The binder covered a surface of the target where a strand near the N-terminus runs beside a helix and the loop that follows it. The strand offered exposed backbone and hydrophobic side chains, while the helix carried charges of both signs. The target was a dodecin domain-containing protein from Euzebyales, possibly a single domain of it, and the binder was a 113-residue nanobody.

Target sequence: MAVLNSIELQGVSETGWREAANEALSEAGRTLRHIRRMDVLGTSAAVGSDGAVTEYRAQVRLTFEVETAHEREGRAGATPQGRPPRAGR

Starting nanobody: DVQLVESGGGLVQPGGSLRLSCAASESISSVILLAWYRQGPGEQRELVAVISTIGSTLYADSVKGRFTISRDNAKNMVYLLMSNLRPEDTAVYYCNRDINGPWGQGTQVTVSS

Here is the predicted structure of the unmutated complex.
């Protein structure tokens, strides 16, 4: 049985707040497995000397599943799962 | 892409401390999440600790209260300070941002009396 954990982080974009949030999600997906939920906690923007937005920022909370020690113990001693992404597709 | 090289592992007695270091080949100031993972003998690689650009952290339950992750963007370094080490902390420790690789060589931590 997996448990849920969360972490707050900030994404950025020159394009918009949706893109900033999606950048955070995309980058976090490289590090974390099984991301299930993103909550946008706030938005802000850097404004340049000419008054134009130079950077959109989104603060998000990502919630993801972490394999428990119980689930790992259930896999201990098993043959390695031969299902890496590069094989058998 | 950013290359990360782990160091600082070694043999320690139970209850001991170590600080692992992770040197980045490029600036990490914009790398949103950086993490330490570990892989024990006969085990799958597991997440140990995570740190974000805004300083948010998360730890595996098994290390909470004993390990501290930090990052120094000016030096392009990520650290894992390990205290009160136990035999079950024995593993190769990896620093990474991408679970699909590439992975570095890692640094071996062995906790044994």
């Amino acid at each position: 049985m997996a448990v849920l954990n969360s972490i707050e982080l900030q994404g950025v974009s020159e394009t918009g707040w949706r893109e900033a949030a999606n950048e955070a999600l995309s980058e976090a997906g490289r590090t974390l497995r099984h991301i299930r939920r993103m909550d946008v906690l706030g938005t802000s923007a850097a404004v340049g000397s000419d008054g134009a937005v130079t950077e959109y920022r989104a603060q998000v909370r990502l919630t993801f599943e972490v394999e428990t020690a119980h689930e790992r113990e259930g896999r201990a001693g098993a043959t390695p799962q031969g299902r890496p992404p590069r094989a058998g597709r | 892409d950013v290359q990360l090289v782990e160091s600082g592992g070694g043999l320690v007695q139970p209850g001991g401390s170590l600080r692992l270091s992770c040197a980045a080949s490029e600036s990490i100031s914009s790398v949103i999440l950086l993490a330490w993972y570990r892989q024990g003998p006969g085990e799958q690689r597991e997440l140990v600790a995570v740190i974000s650009t805004i300083g948010s952290t998360l730890y595996a339950d098994s290390v909470k209260g004993r390990f501290t992750i930090s990052r120094d963007n000016a030096k392009n370094m990520v650290y894992l300070l390990m205290s009160n080490l136990r035999p079950e902390d024995t593993a190769v420790y990896y620093c990474n941002r991408d679970i699909n690789g590439p992975w570095g060589q890692g640094t071996q931590v062995t906790v044994s009396s």

All structures and binding outcomes described here were computed, not measured. Residues are numbered sequentially along each chain, rather than by an antibody convention.

The first variant changed the binder's Ile32 to Leu in CDR1, where isoleucine rested against target Leu9 and Glu27. With this mutation, the binder was expected to bind more tightly. Leucine kept both contacts and added target Ala24, perhaps because its more distant branch point extended its reach toward the helix. This became the best design so far.

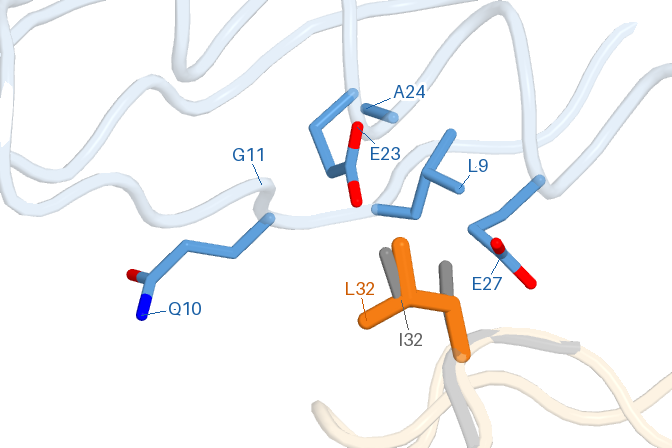
Ile32 to Leu near target Leu9, Ala24 and Glu27, with the old side chain gray, the new one orange and target residues blue. In every panel, a dashed line is a polar contact in that particular model; the text follows the consensus of the predictions, so the two can differ.

Next door, binder Leu33 nestled among target Leu9, Ala28, Thr31 and Leu32. For Leu33 to Phe, predicted binding worsened sharply. The ring added target Ile7, but binder Tyr37 and Arg97 each lost a hydrogen bond to the backbone of target Thr31. The extra bulk probably disturbed the surrounding fit, and leucine stayed.

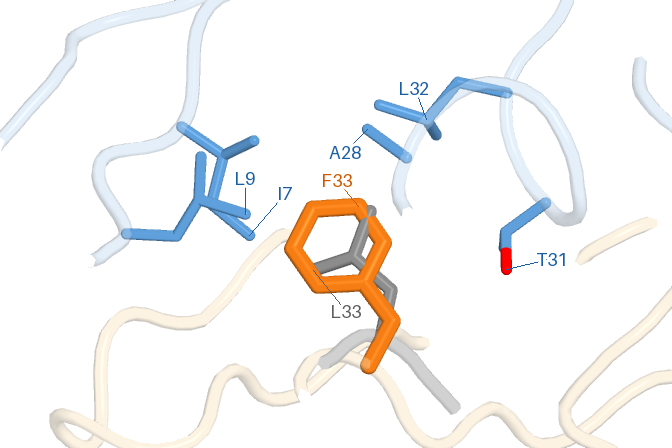
Leu33 to Phe among target Ile7, Leu9, Ala28, Thr31 and Leu32.

In CDR3, binder Arg97 formed a salt bridge with target Glu27 and hydrogen-bonded through its backbone to Thr31, while lying near the like-charged Arg30. Once Arg97 to Ile was made, binding was expected to fall far below the best design so far. The binder shifted, and only one bond to Thr31 survived. The salt bridge was apparently worth more than any relief from repulsion.

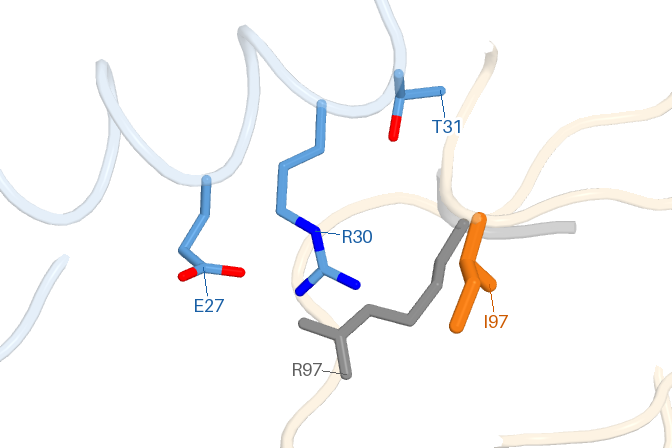
Arg97 to Ile beside target Glu27, Arg30 and Thr31.

Binder Asp98 lay against target Arg30 and paired with its charge. Asp98 to Gln was predicted to be highly detrimental. Glutamine still touched Arg30 but could not form a salt bridge, the binder moved, and its Arg97 lost the backbone-to-backbone bond with target Thr31. The negative charge seemed to help hold CDR3 in place.

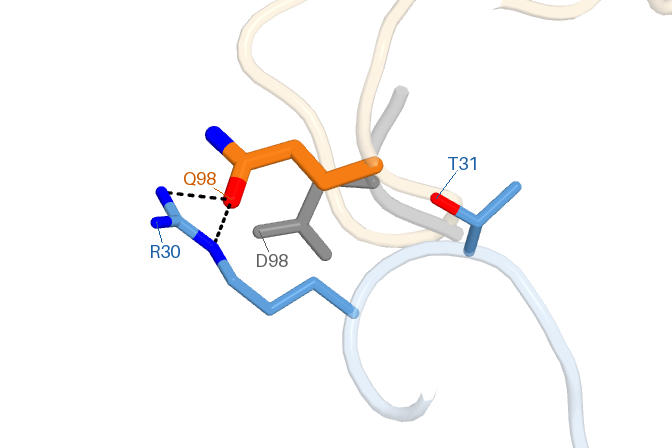
Asp98 to Gln beside target Arg30 and Thr31.

In CDR2, binder Ser52 hydrogen-bonded to the backbone of target Glu8. With Ser52 to Gly, the binder was expected to bind much less tightly. Glycine only grazed target Leu9, and the binder settled differently, giving up neighboring contacts with Ile7 and Glu8. The small hydroxyl likely anchored the loop to the strand.

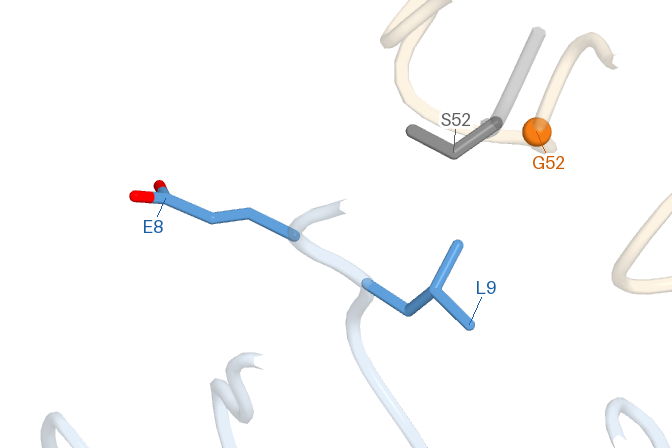
Ser52 to Gly against target Glu8 and Leu9.

Another variant changed binder Asp98 to Tyr, replacing the salt-bridge partner of target Arg30. Computed binding worsened greatly. Tyrosine touched Arg30 and hydrogen-bonded to target Glu27, but binder Arg97 again lost its backbone pairing with Thr31. A neutral hydrogen bond appeared a poor substitute for the charge pair.

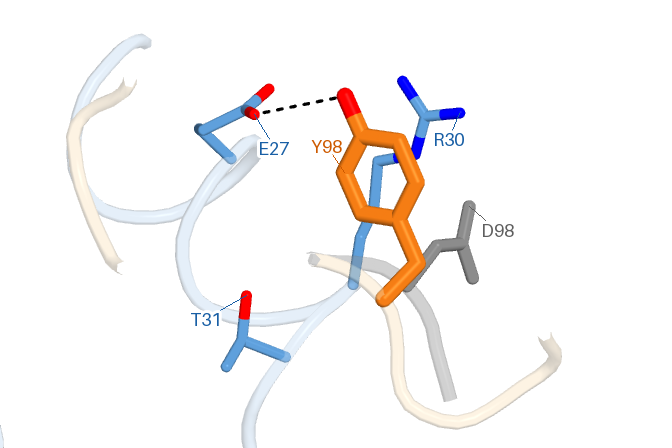
Asp98 to Tyr near target Glu27, Arg30 and Thr31.

Binder Thr57, in CDR2, only brushed target Ile7. After Thr57 to Asn, binding was expected to decrease. Asparagine made equally little contact; binder Ser56 lost touch with Ile7, while binder Asp1 gained a salt bridge with target Arg30. These mixed changes did not clearly explain the result, and threonine was retained.

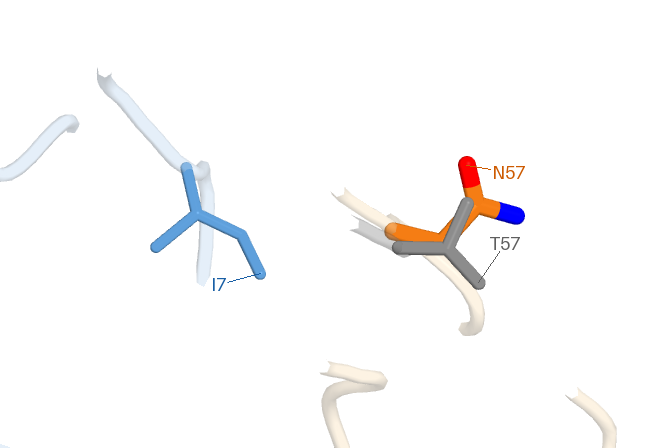
Thr57 to Asn near target Ile7.

Binder Leu32 touched target Leu9, Ala24 and Glu27. Leu32 to Asn was predicted to be roughly neutral. In a shifted pose, asparagine gave up Ala24 but hydrogen-bonded to the backbone of target Gln10, plausibly an even trade. Leucine remained in the best design so far.

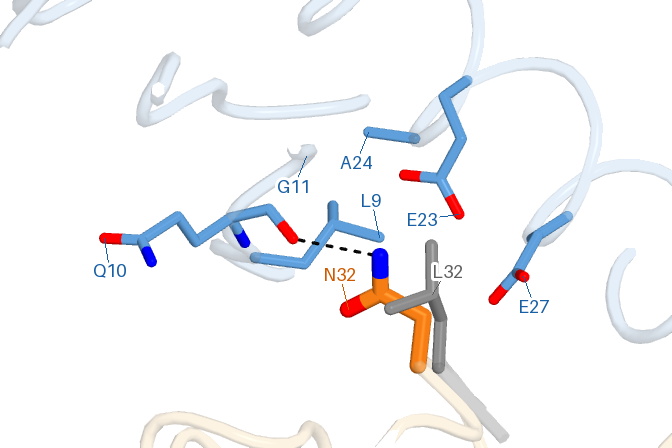
Leu32 to Asn near target Leu9, Gln10, Ala24 and Glu27.

Binder Ile54, in CDR2, leaned on target Glu8 and Leu9. With Ile54 to Arg, the binder was expected to bind far less tightly. Arginine lay against target Gln10 instead and formed no salt bridge with Glu8, while the binder shifted and lost other strand contacts. Compact hydrophobic packing seemed to suit this spot better than a long, charged chain.

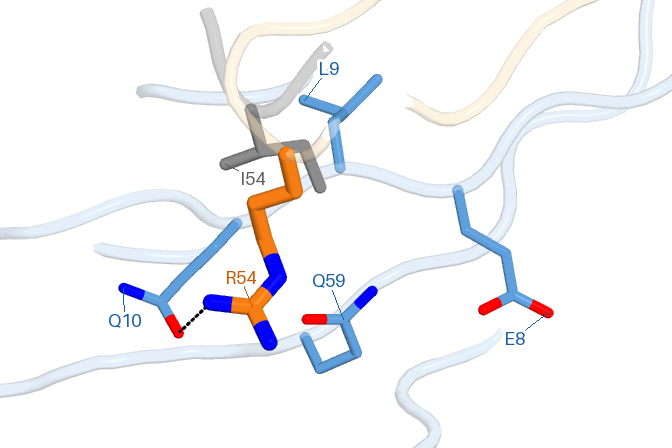
Ile54 to Arg near target Glu8, Leu9 and Gln10.

Binder Leu33 to Gly removed the side chain that sat among target Leu9, Ala28, Thr31 and Leu32. Predicted binding deteriorated severely. No reliable bound arrangement emerged, so contacts could not be assigned. Together with the phenylalanine variant, this suggested a hydrophobic site that needed filling without being overfilled.

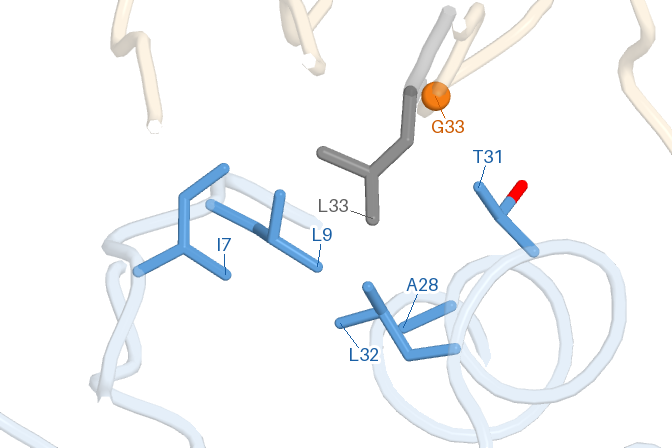
Leu33 to Gly, shown with target Ile7, Leu9, Ala28, Thr31 and Leu32.

The next mutation was binder Ile54 to Lys, at the contact with target Glu8 and Leu9. Binding was expected to drop relative to the best design so far. Like arginine, lysine turned to target Gln10 and the binder moved; binder Leu32 also lost target Leu9. Loosened packing along the strand was again the likely cost.

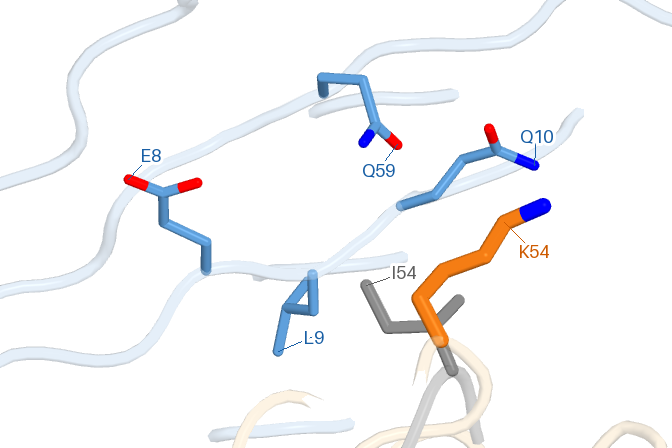
Ile54 to Lys near target Glu8, Leu9 and Gln10.

Binder Leu58, at the end of CDR2, covered target Asn5, Ser6, Ile7 and Phe64. Leu58 to Asn was predicted to be beneficial. The pose adjusted, and asparagine let go of Ile7 but kept Asn5 and Phe64, hydrogen-bonding to Asn5 and to the backbone of Ser6. An amide probably satisfied this polar stretch of strand as leucine could not. The mutation was carried forward alongside Leu32.

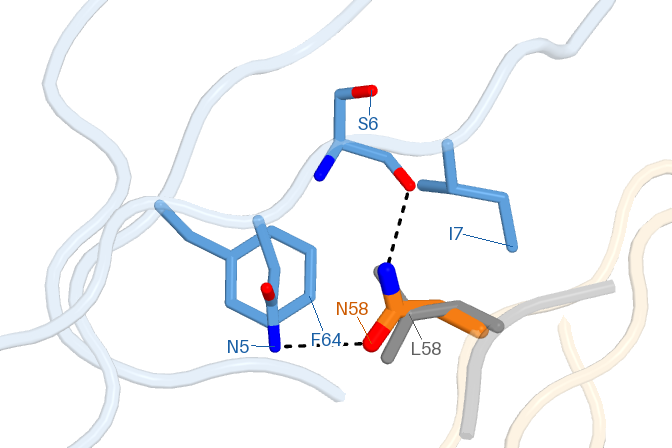
Leu58 to Asn beside target Asn5, Ser6, Ile7 and Phe64.

In this new background, binder Ile54 touched target Gln59 as well as Glu8 and Leu9. With Ile54 to Ala, the binder was expected to bind less tightly. Alanine held no lasting contact and the pose shifted. A methyl group was presumably too short to supply the packing that the charged replacements had also lost.

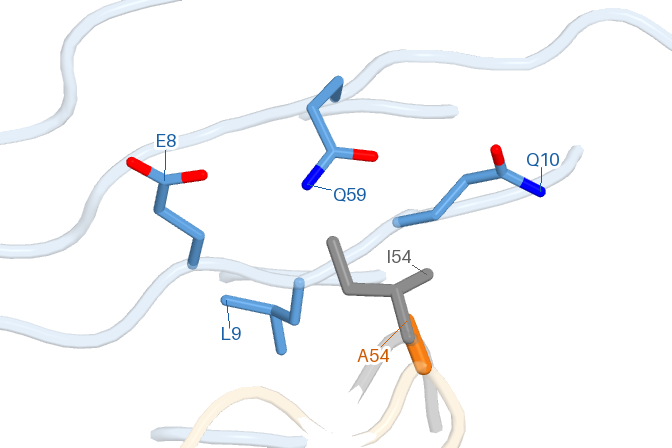
Ile54 to Ala near target Glu8, Leu9 and Gln59.

Binder Asn100, in CDR3, made only glancing contact with Arg86 in the target's C-terminal tail. For Asn100 to Asp, predicted binding held about steady. Aspartate formed a salt bridge with target Arg83, but an exposed pairing with a probably flexible tail may be worth little. The mutation was not kept.

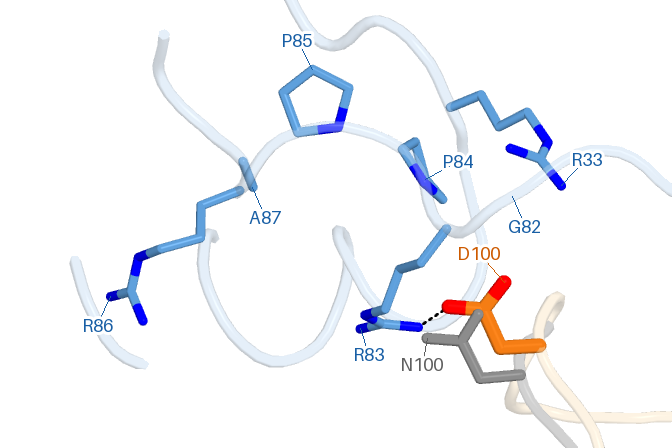
Asn100 to Asp near target Arg83 and Arg86.

Binder Ser52 now sat against target Ile7 and Leu9 while bonding to the Glu8 backbone. Once Ser52 to Phe was introduced, binding was expected to decrease steeply. The complex could not be modelled with confidence. Like glycine, phenylalanine lacked the hydroxyl, and its ring was probably too large for this close approach to the strand.

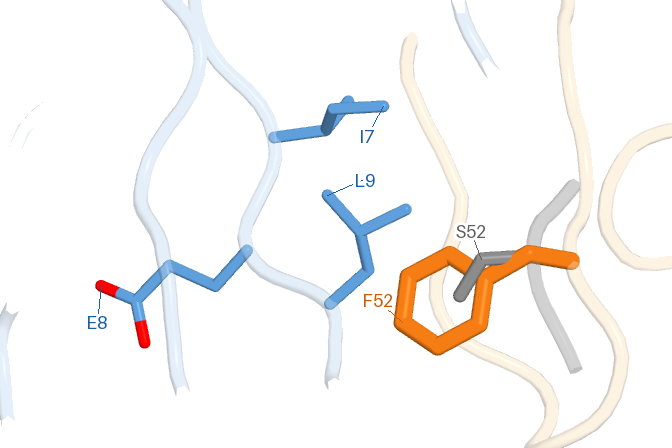
Ser52 to Phe, shown with target Ile7, Glu8 and Leu9.

Binder Thr53, in CDR2, had no persistent contact with the target. Thr53 to Asn was predicted to benefit binding. Asparagine hydrogen-bonded to the backbone of target Gln10, and the salt bridge from binder Asp1 to target Arg30 reappeared. The longer side chain likely extended the row of bonds along the strand. It joined Leu32 and Asn58 in the best design so far.

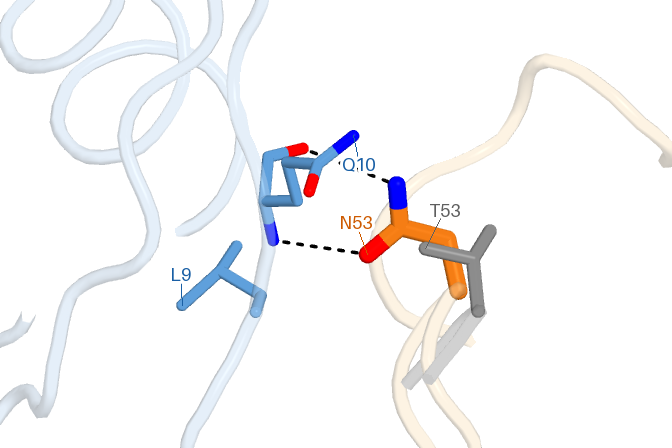
Thr53 to Asn beside target Leu9 and Gln10.

Binder Asp98, still paired with target Arg30, was then changed to Trp. With this mutation, the binder was expected to bind less tightly. Tryptophan touched Arg30 and hydrogen-bonded to target Glu27, but Arg30 lost its salt bridges to both binder positions 98 and 1. As with glutamine and tyrosine, binder Arg97 lost its backbone pairing with target Thr31, again pointing to a need for aspartate's charge or compact shape.

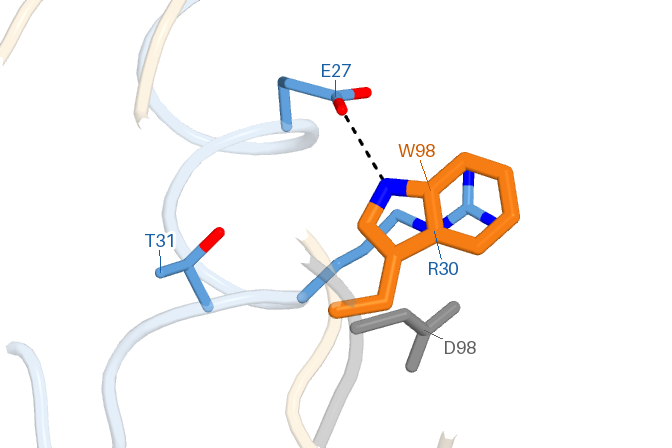
Asp98 to Trp near target Glu27, Arg30 and Thr31.

Binder Gly101, in CDR3, did not consistently touch the target. For Gly101 to Lys, computed binding was essentially unchanged. Lysine came near the like-charged target Arg30, while binder Leu47 gained contact with target Leu32. These effects may have been small or offsetting, and glycine stayed.

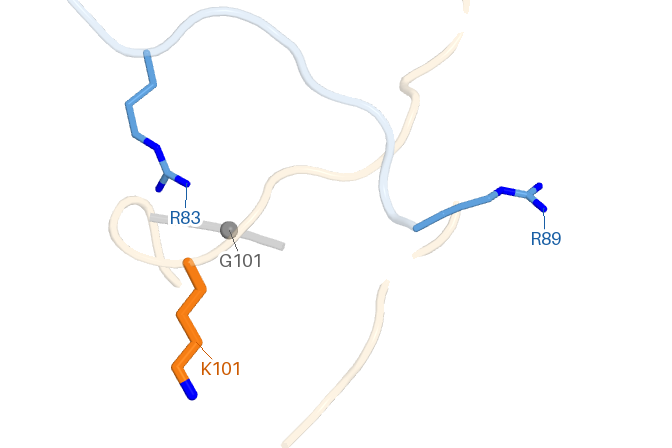
Gly101 to Lys, shown with target Arg83 and Arg89.

Binder Asn100, by now without a steady target contact, was changed to Trp. Binding was expected to stay about level with the best design so far. The ring lay against target Arg83 and Pro84, but as with aspartate, touching the tail seemed to add little. The mutation was not adopted.

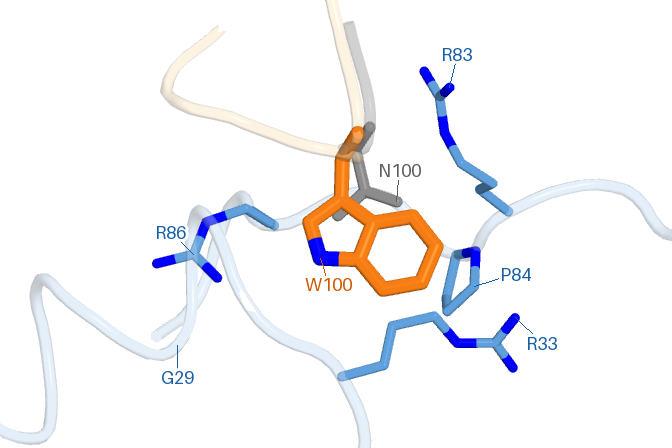
Asn100 to Trp near target Arg83 and Pro84.

The best design overall carried three mutations: Ile32 to Leu, Thr53 to Asn and Leu58 to Asn. Its interface was modelled with confidence, and it was predicted to bind far better than the starting nanobody.

Final nanobody: DVQLVESGGGLVQPGGSLRLSCAASESISSVLLLAWYRQGPGEQRELVAVISNIGSTNYADSVKGRFTISRDNAKNMVYLLMSNLRPEDTAVYYCNRDINGPWGQGTQVTVSS

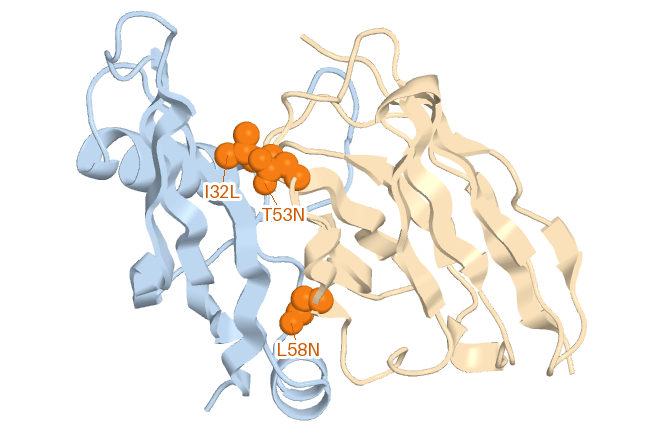
The final complex, with the target pale blue, the binder pale orange and the side chains that differ from the start as orange spheres.

Against this target, the predictions favored a well-fitted hydrophobic center flanked by backbone hydrogen bonds and charge pairs. Binder Leu33 filled the space between strand and helix, with Leu32 beside it, although asparagine served about as well at 32. Along the strand, they favored small polar side chains, with binder Asn58, Ser52 and Asn53 bonding to the backbones of target Ser6, Glu8 and Gln10, and hydrophobic Ile54 covering Glu8 and Leu9. At the helix, they favored binder Arg97 opposite target Glu27 and binder Asp98 opposite target Arg30.

The predictions argued against glycine or a bulky ring at binder positions 33 and 52, a positive or very short side chain at 54, asparagine at 57, and removal of the charge at 97 or 98. Added contacts with the target's tail brought no clear predicted gain.